# Varying a minibinder against a CENP-V/GFA domain protein

The target was a CENP-V/GFA domain-containing protein from Sordariomycetes.

Target sequence: MASTSGSCVCKKVTYTYTGEPTTTAICHCRECQKLTGSAFTYNFFVPRENFEWTSGSPKSNSFIQESGMKVDYRFCPDCGTVLVKEGEADMLKPFYLVQVGTIDGNNIKKKPDTELWTSRKLEWIEPIEGVEQMVQFK

Starting binder sequence: GLELRMRLVERTQEMIVKYSKSPEKRKVMIETLEEVLKKNGWSDEEAEKIAKKISKKDGFKFKLYLVFFLLELPAEEPEVAEEYLNEVNRRLQ

Structure prediction before any mutation:
Amino acid sequence: MASTSGSCVCKKVTYTYTGEPTTTAICHCRECQKLTGSAFTYNFFVPRENFEWTSGSPKSNSFIQESGMKVDYRFCPDCGTVLVKEGEADMLKPFYLVQVGTIDGNNIKKKPDTELWTSRKLEWIEPIEGVEQMVQFK
Amino acid sequence: GLELRMRLVERTQEMIVKYSKSPEKRKVMIETLEEVLKKNGWSDEEAEKIAKKISKKDGFKFKLYLVFFLLELPAEEPEVAEEYLNEVNRRLQ
């Protein structure tokens, strides 16, 4: 079974997971923007049973996403890189949301399956061609 | 407010647990979604596209994608989300 590895910027915290993510999504919500200091997050939804921490000890913290859902995240205490998130909605609890930018190696060639919270998307970012938009209101 | 959105998220999860195992009830959940969206300003094309996207998912992915949509809808259009949840309950209870 294929294995994927990832790490924080300083390389002290590392992980692996096996198989393919169940789904993939870009999230434009305000909290994802703030958590990472970026325009959006790219998330691979990886079943917890397929995921292992391989080095270091990530730290945890949490926030309430604007939907009301509590989100936990795991980060490197030395360099601050956020490696995974966990949503506390029942349907999301089986997954680590792996932060794709922390995956080691070269190109992630697959486009996301979905873009979420596009109402919060920065105006200059165009919708990604061929990618499903969950909701667009304004 | 945040309290209403949290309550709507809880109701969404309850609906999914109660009804999503039945193919007939999933069909009603999706048809109701399409109808409520059309009544509330989505074009026929947009509402049909959303409904089709979710209905093509099987098993766990059906629940996951419906949750994706219903986490965002209450934040943007809480009254529409509430109407949807009320109508599903009316049709399936």

Every structure and every effect on binding described here was computed, not measured in an experiment.

## The middle of helix 4 and its neighbours

The first mutant, F69I, was predicted to bind about as tightly as the starting design, which remained the template, the best design so far. On binder helix 4, F69 had rested against target V135, whereas isoleucine reached target F137. One hydrophobic contact seemed to substitute for another.

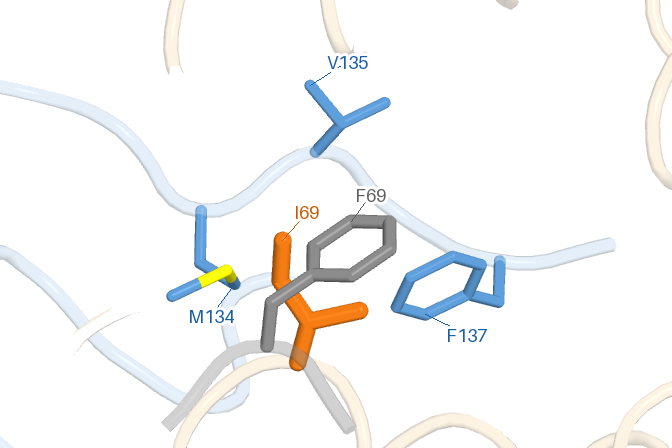
F69I near target M134, V135 and F137, with the old side chain gray, the new one orange and target residues blue. Only one of the repeated predictions is pictured each time, with dashes for its possible hydrogen bonds; the text counts only contacts that most of the models share.

V67G was more likely to bind, by the model, and became the template. Valine had leaned on target M91, which glycine only grazed, but binder L64 gained target F45 and F95, and binder F60 reached target P94. Glycine usually destabilizes a helix, yet here removing a side chain may have let its neighbours settle closer.

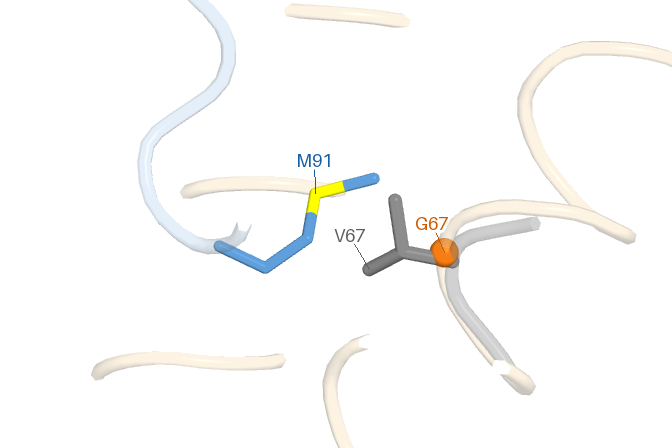
V67G beside target M91.

V17L left the expected affinity about the same and was not kept. On binder helix 1, valine had touched target D90, while leucine found no lasting partner. A hydrophobic contact with a charged residue was probably worth little.

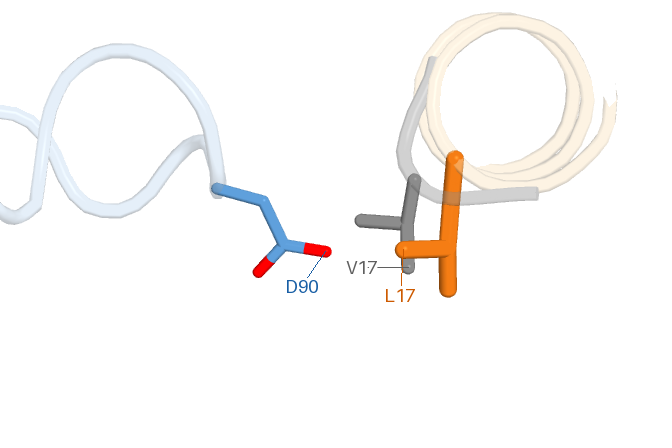
V17L beside target D90.

K49S+F68M was predicted to bind more weakly. The ring of binder F68 had lain against target F45 and L116, and methionine held only L116. On binder helix 3, serine gave up the lysine's faint contact with target Q136. Poorer hydrophobic packing was a plausible cause, but the two edits were not separated.

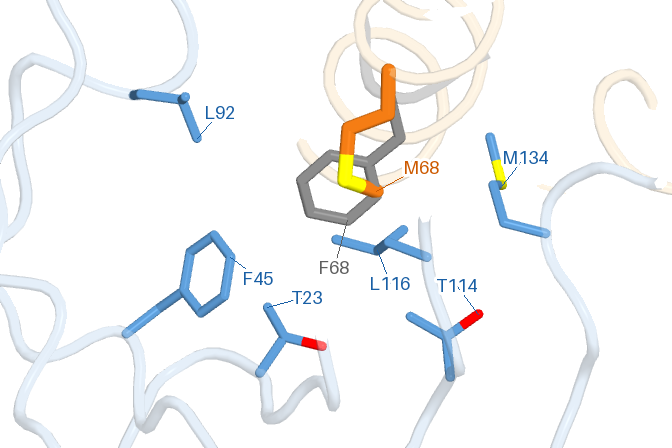
F68M among target F45, L92, L116 and M134.

L64A+L73R was far less likely to bind, by the model. Binder L64 had nestled among target T23, F45, M91 and F95, whereas alanine scarcely reached M91. Arginine added a hydrogen bond to target Q136, but binder Y65 lost its bond to target T23. Emptying a largely hydrophobic pocket seemed the likelier culprit, though the new charge could have contributed.

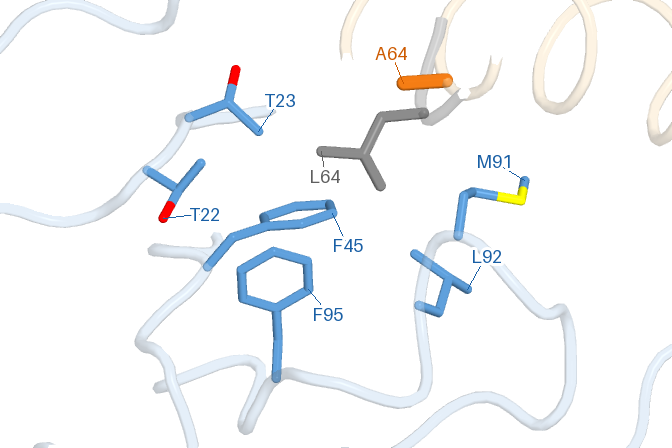
L64A among target T23, F45, M91 and F95.

## Helix 4 along target W117, T23 and M91

E72Y+E76Y was expected to reduce affinity. Binder E72 had hydrogen-bonded to the backbone of target W117, and binder E76 had formed a salt bridge with target R120. Both interactions went, as did the bond from binder Y65 to target T23. The new Y76 hydrogen-bonded to target W117, S119 and R120, apparently without making up for the carboxylates.

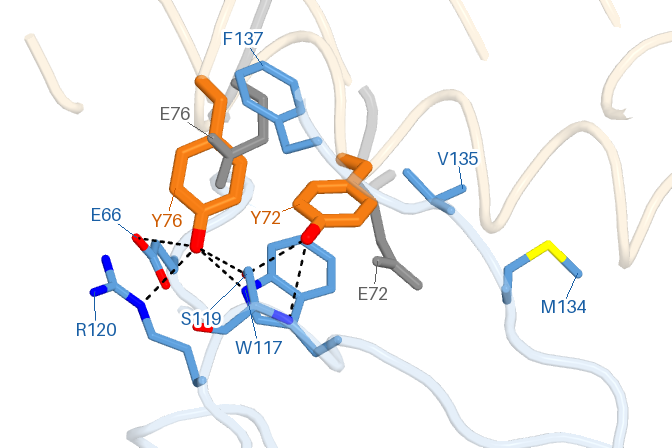
E72Y+E76Y near target W117, S119 and R120.

For Y65F+E72V, the prediction was much weaker binding. The edits removed the hydroxyl that had bonded to target T23 and the carboxylate that had bonded to the backbone of target W117. The mutant could not be placed reliably on the target, so the importance of those bonds remained an inference.

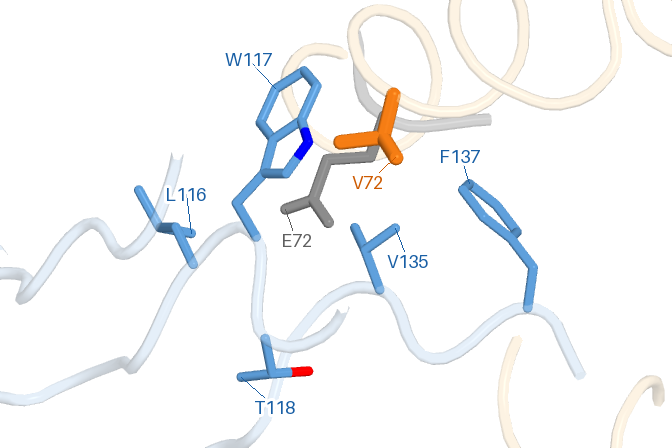
E72V near target L116, W117 and V135.

K63L+L71I was about as likely to bind as the template, by the model, and was set aside. Isoleucine met target S67, M69 and M91 just as leucine had, suggesting room for either shape. Binder position 63 only brushed target M91, whether charged or hydrophobic.

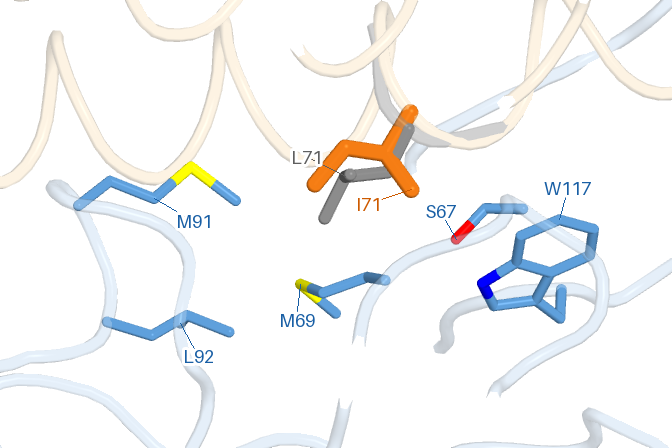
L71I near target S67, M69 and M91.

Y65E+F69E was expected to reduce affinity sharply. The binder's rings had covered target T23, T114, M134 and V135, and with glutamates no dependable binding arrangement emerged. Burying charge against this uncharged surface would presumably have cost hydration while offering little in return.

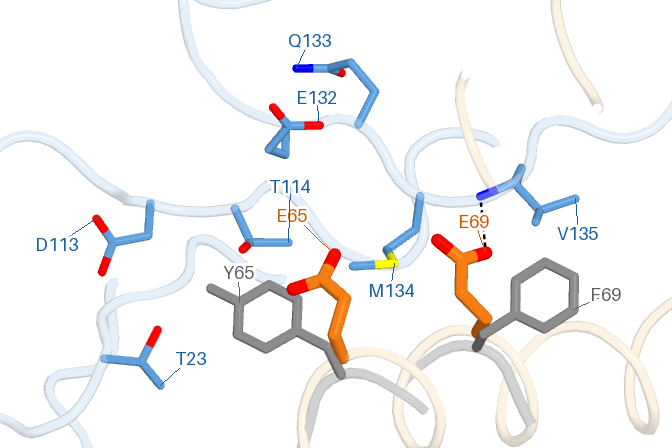
Y65E+F69E near target T23, T114, M134 and V135.

## The ends of helix 4 and nearby helices

F60L+P74I was predicted to bind much more tightly and became the template. Leucine kept the phenylalanine's contact with target F95 but released P94. Isoleucine just reached target S67, where proline had made no stable contact, and binder K53 gained a salt bridge to target E132 and contact with M134. These modest changes hardly explained so large a gain. Replacing proline, which interrupts helical hydrogen bonding, may have steadied helix 4, but neither edit was tested alone.

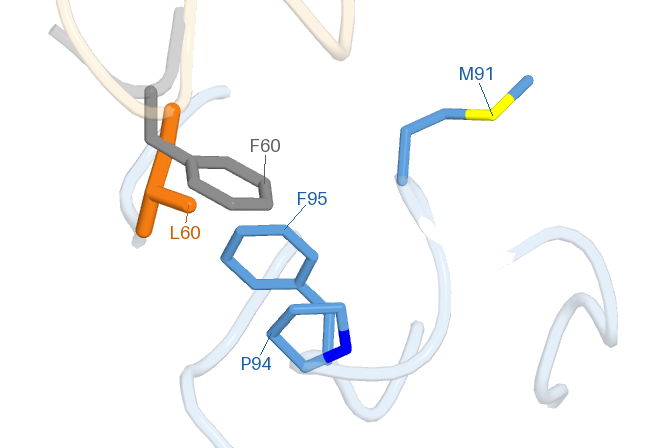
F60L near target M91, P94 and F95.

I16L+L73M made no appreciable difference to predicted affinity, so the template stood. Methionine lay against target F137 as leucine had, and the new binder L16 merely skimmed target M91. Both swaps preserved hydrophobic character, which probably made them easy to accommodate.

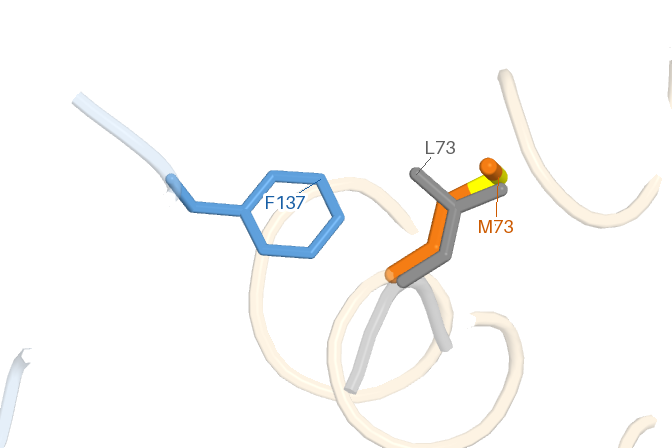
L73M beside target F137.

F68M+E77D was predicted to bind about as tightly as the template and was not carried forward. This time methionine held both target F45 and L116, while binder F69 picked up target M134, which the ring at 68 had covered. Aspartate lost only a glancing contact with target F137. An aromatic ring at binder position 68 thus seemed dispensable, at least in this background.

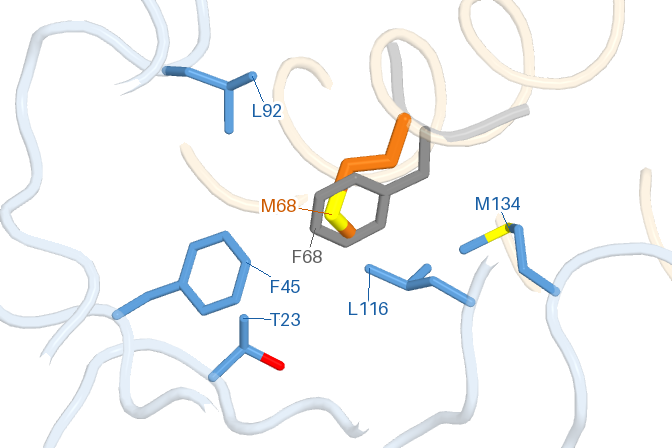
F68M among target T23, F45, L116 and M134.

With R5M+K63L, expected affinity was essentially level, and the template stayed. Binder R5 had hydrogen-bonded to the backbone of target E66, which methionine only grazed, while the new L63 settled against target M91. Either the bond mattered little or the added packing offset its loss.

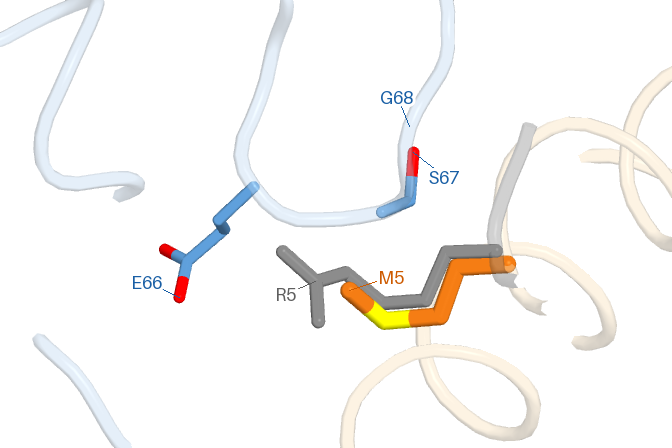
R5M near target E66, S67 and G68.

By the model, E72Y+I74K was far less likely to bind. Tyrosine still lay against target W117 but traded the glutamate's backbone hydrogen bond for one to target S119, and binder Y65 again lost its bond to target T23. Lysine, like isoleucine, hardly met target S67. The pattern pointed toward a need for binder E72, without excluding a cost from the lysine.

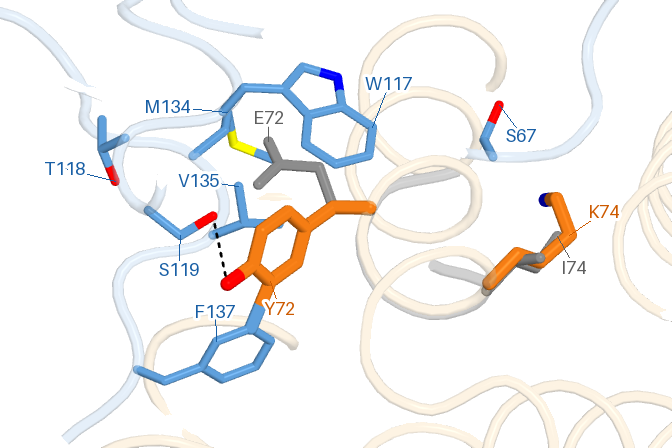
E72Y+I74K near target S67, W117 and S119.

## Target E132 to K138 and the D90–M91 patch

K49R+K53M was expected to enhance affinity and became the template. Binder K49 had lacked a steady partner, whereas arginine hydrogen-bonded to the backbone of target Q133 and M134 and lay along Q136. Methionine surrendered the polar bonds of binder K53, including its salt bridge, but stayed against target E132 and M134. Binder E46 also gained a bond to the backbone of target Q136. Arginine's branched hydrogen-bond donors suit exposed backbone carbonyls and may have helped anchor helix 3, although the gain belonged to the pair.

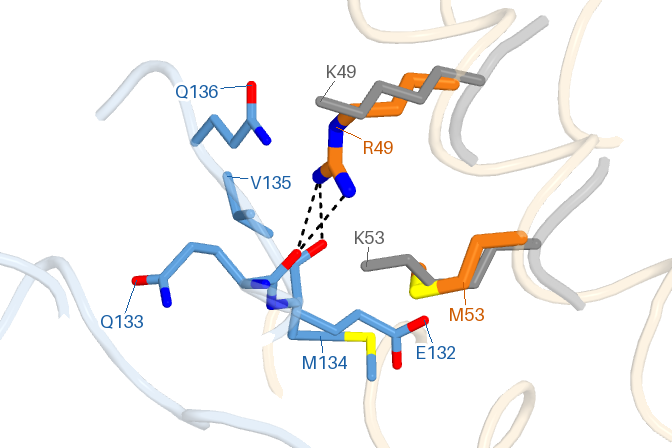
K49R+K53M along target E132, Q133, M134 and Q136.

Q13G+L60V was predicted to bind more tightly and took over as the template. Glycine gave up the glutamine's hydrogen bond to the backbone of target D90, while binder V9 gained contact with target S67. Valine at 60 retained target F95 and added T22. Smaller side chains may have allowed a closer fit, though their separate shares were unknown.

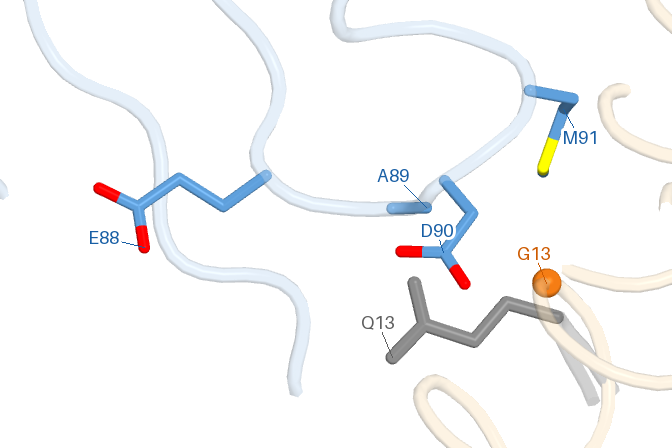
Q13G near target A89, D90 and M91.

G13R+Y65H was less likely to bind, by the model. Arginine restored packing against target D90, but binder V9 and I16 lost their contacts with target S67 and M91, respectively. Histidine kept target M134 while losing the tyrosine's contact with T114 and hydrogen bond to T23. Crowding at helix 1 and the shorter reach of histidine were both plausible causes.

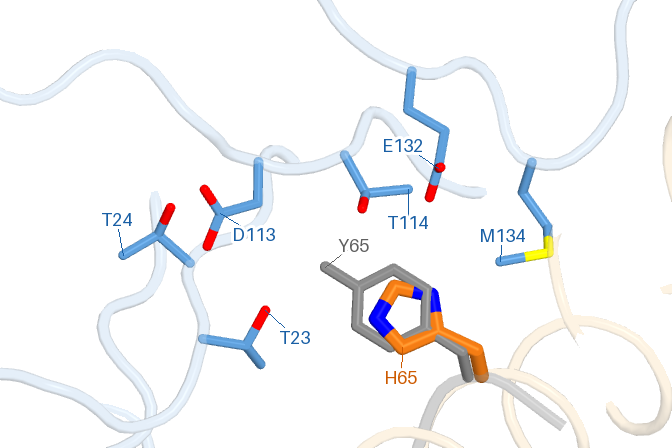
Y65H near target T23, T114 and M134.

K57H+K63A was expected to leave affinity much as it was and was not adopted. Histidine lost the salt bridge from binder loop residue K57 to target E132, but binder R49 formed one instead, perhaps compensating. Alanine, like lysine, sat at the fringe of target M91.

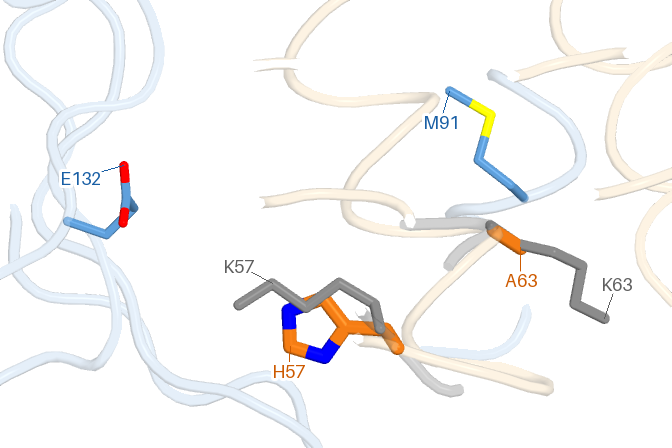
K57H+K63A with target M91 and E132.

K63Y was neither more nor less likely to bind, by the model, and the template was retained. Even a large ring made only the same marginal contact with target M91, consistent with a binder position at the rim of the interface.

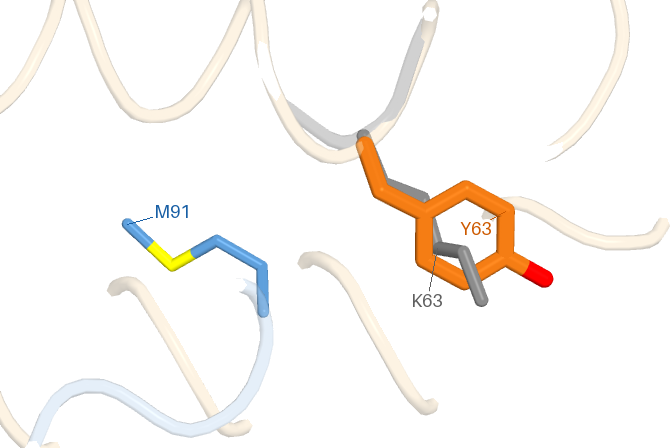
K63Y beside target M91.

## The whole interface

The best design carried Q13G+K49R+K53M+F60V+V67G+P74I. It was predicted to bind much more tightly than the start, with a confidently modelled interface.

Final binder sequence: GLELRMRLVERTGEMIVKYSKSPEKRKVMIETLEEVLKKNGWSDEEAERIAKMISKKDGVKFKLYLGFFLLELIAEEPEVAEEYLNEVNRRLQ

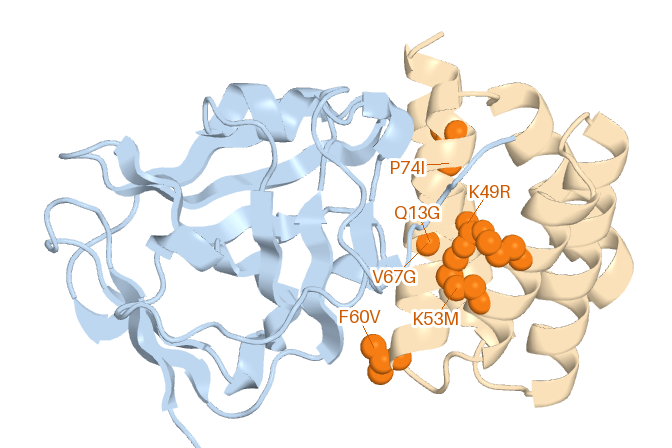
The final complex, with the target pale blue, the binder pale orange and side chains that differ from the start as orange spheres.

The predictions favored a hydrophobic face on binder helix 4. It offered leucine at 64 against target F95, phenylalanine at 68 against target F45 and L116 (methionine sufficed in one background), phenylalanine or isoleucine at 69, and leucine or isoleucine at 71. They also favored binder Y65 bonded to target T23 and binder E72 bonded to the backbone of target W117. Every mutant that replaced either fared worse, although each carried a second edit.

Around that core, the preferred binder had glycine at 13 and 67, a compact aliphatic residue at 60, isoleucine at 74, and R49 with M53 along target E132 to Q136. Of these edits, only V67G was tested alone. Binder position 63 appeared to accept widely different side chains.

The predictions argued against charging binder positions 65 and 69, shrinking L64, or replacing Y65 or E72, and they cast doubt on positive charges at 13, 73 and 74. New hydrogen bonds at the edges did not rescue predicted affinity when the core contacts were lost.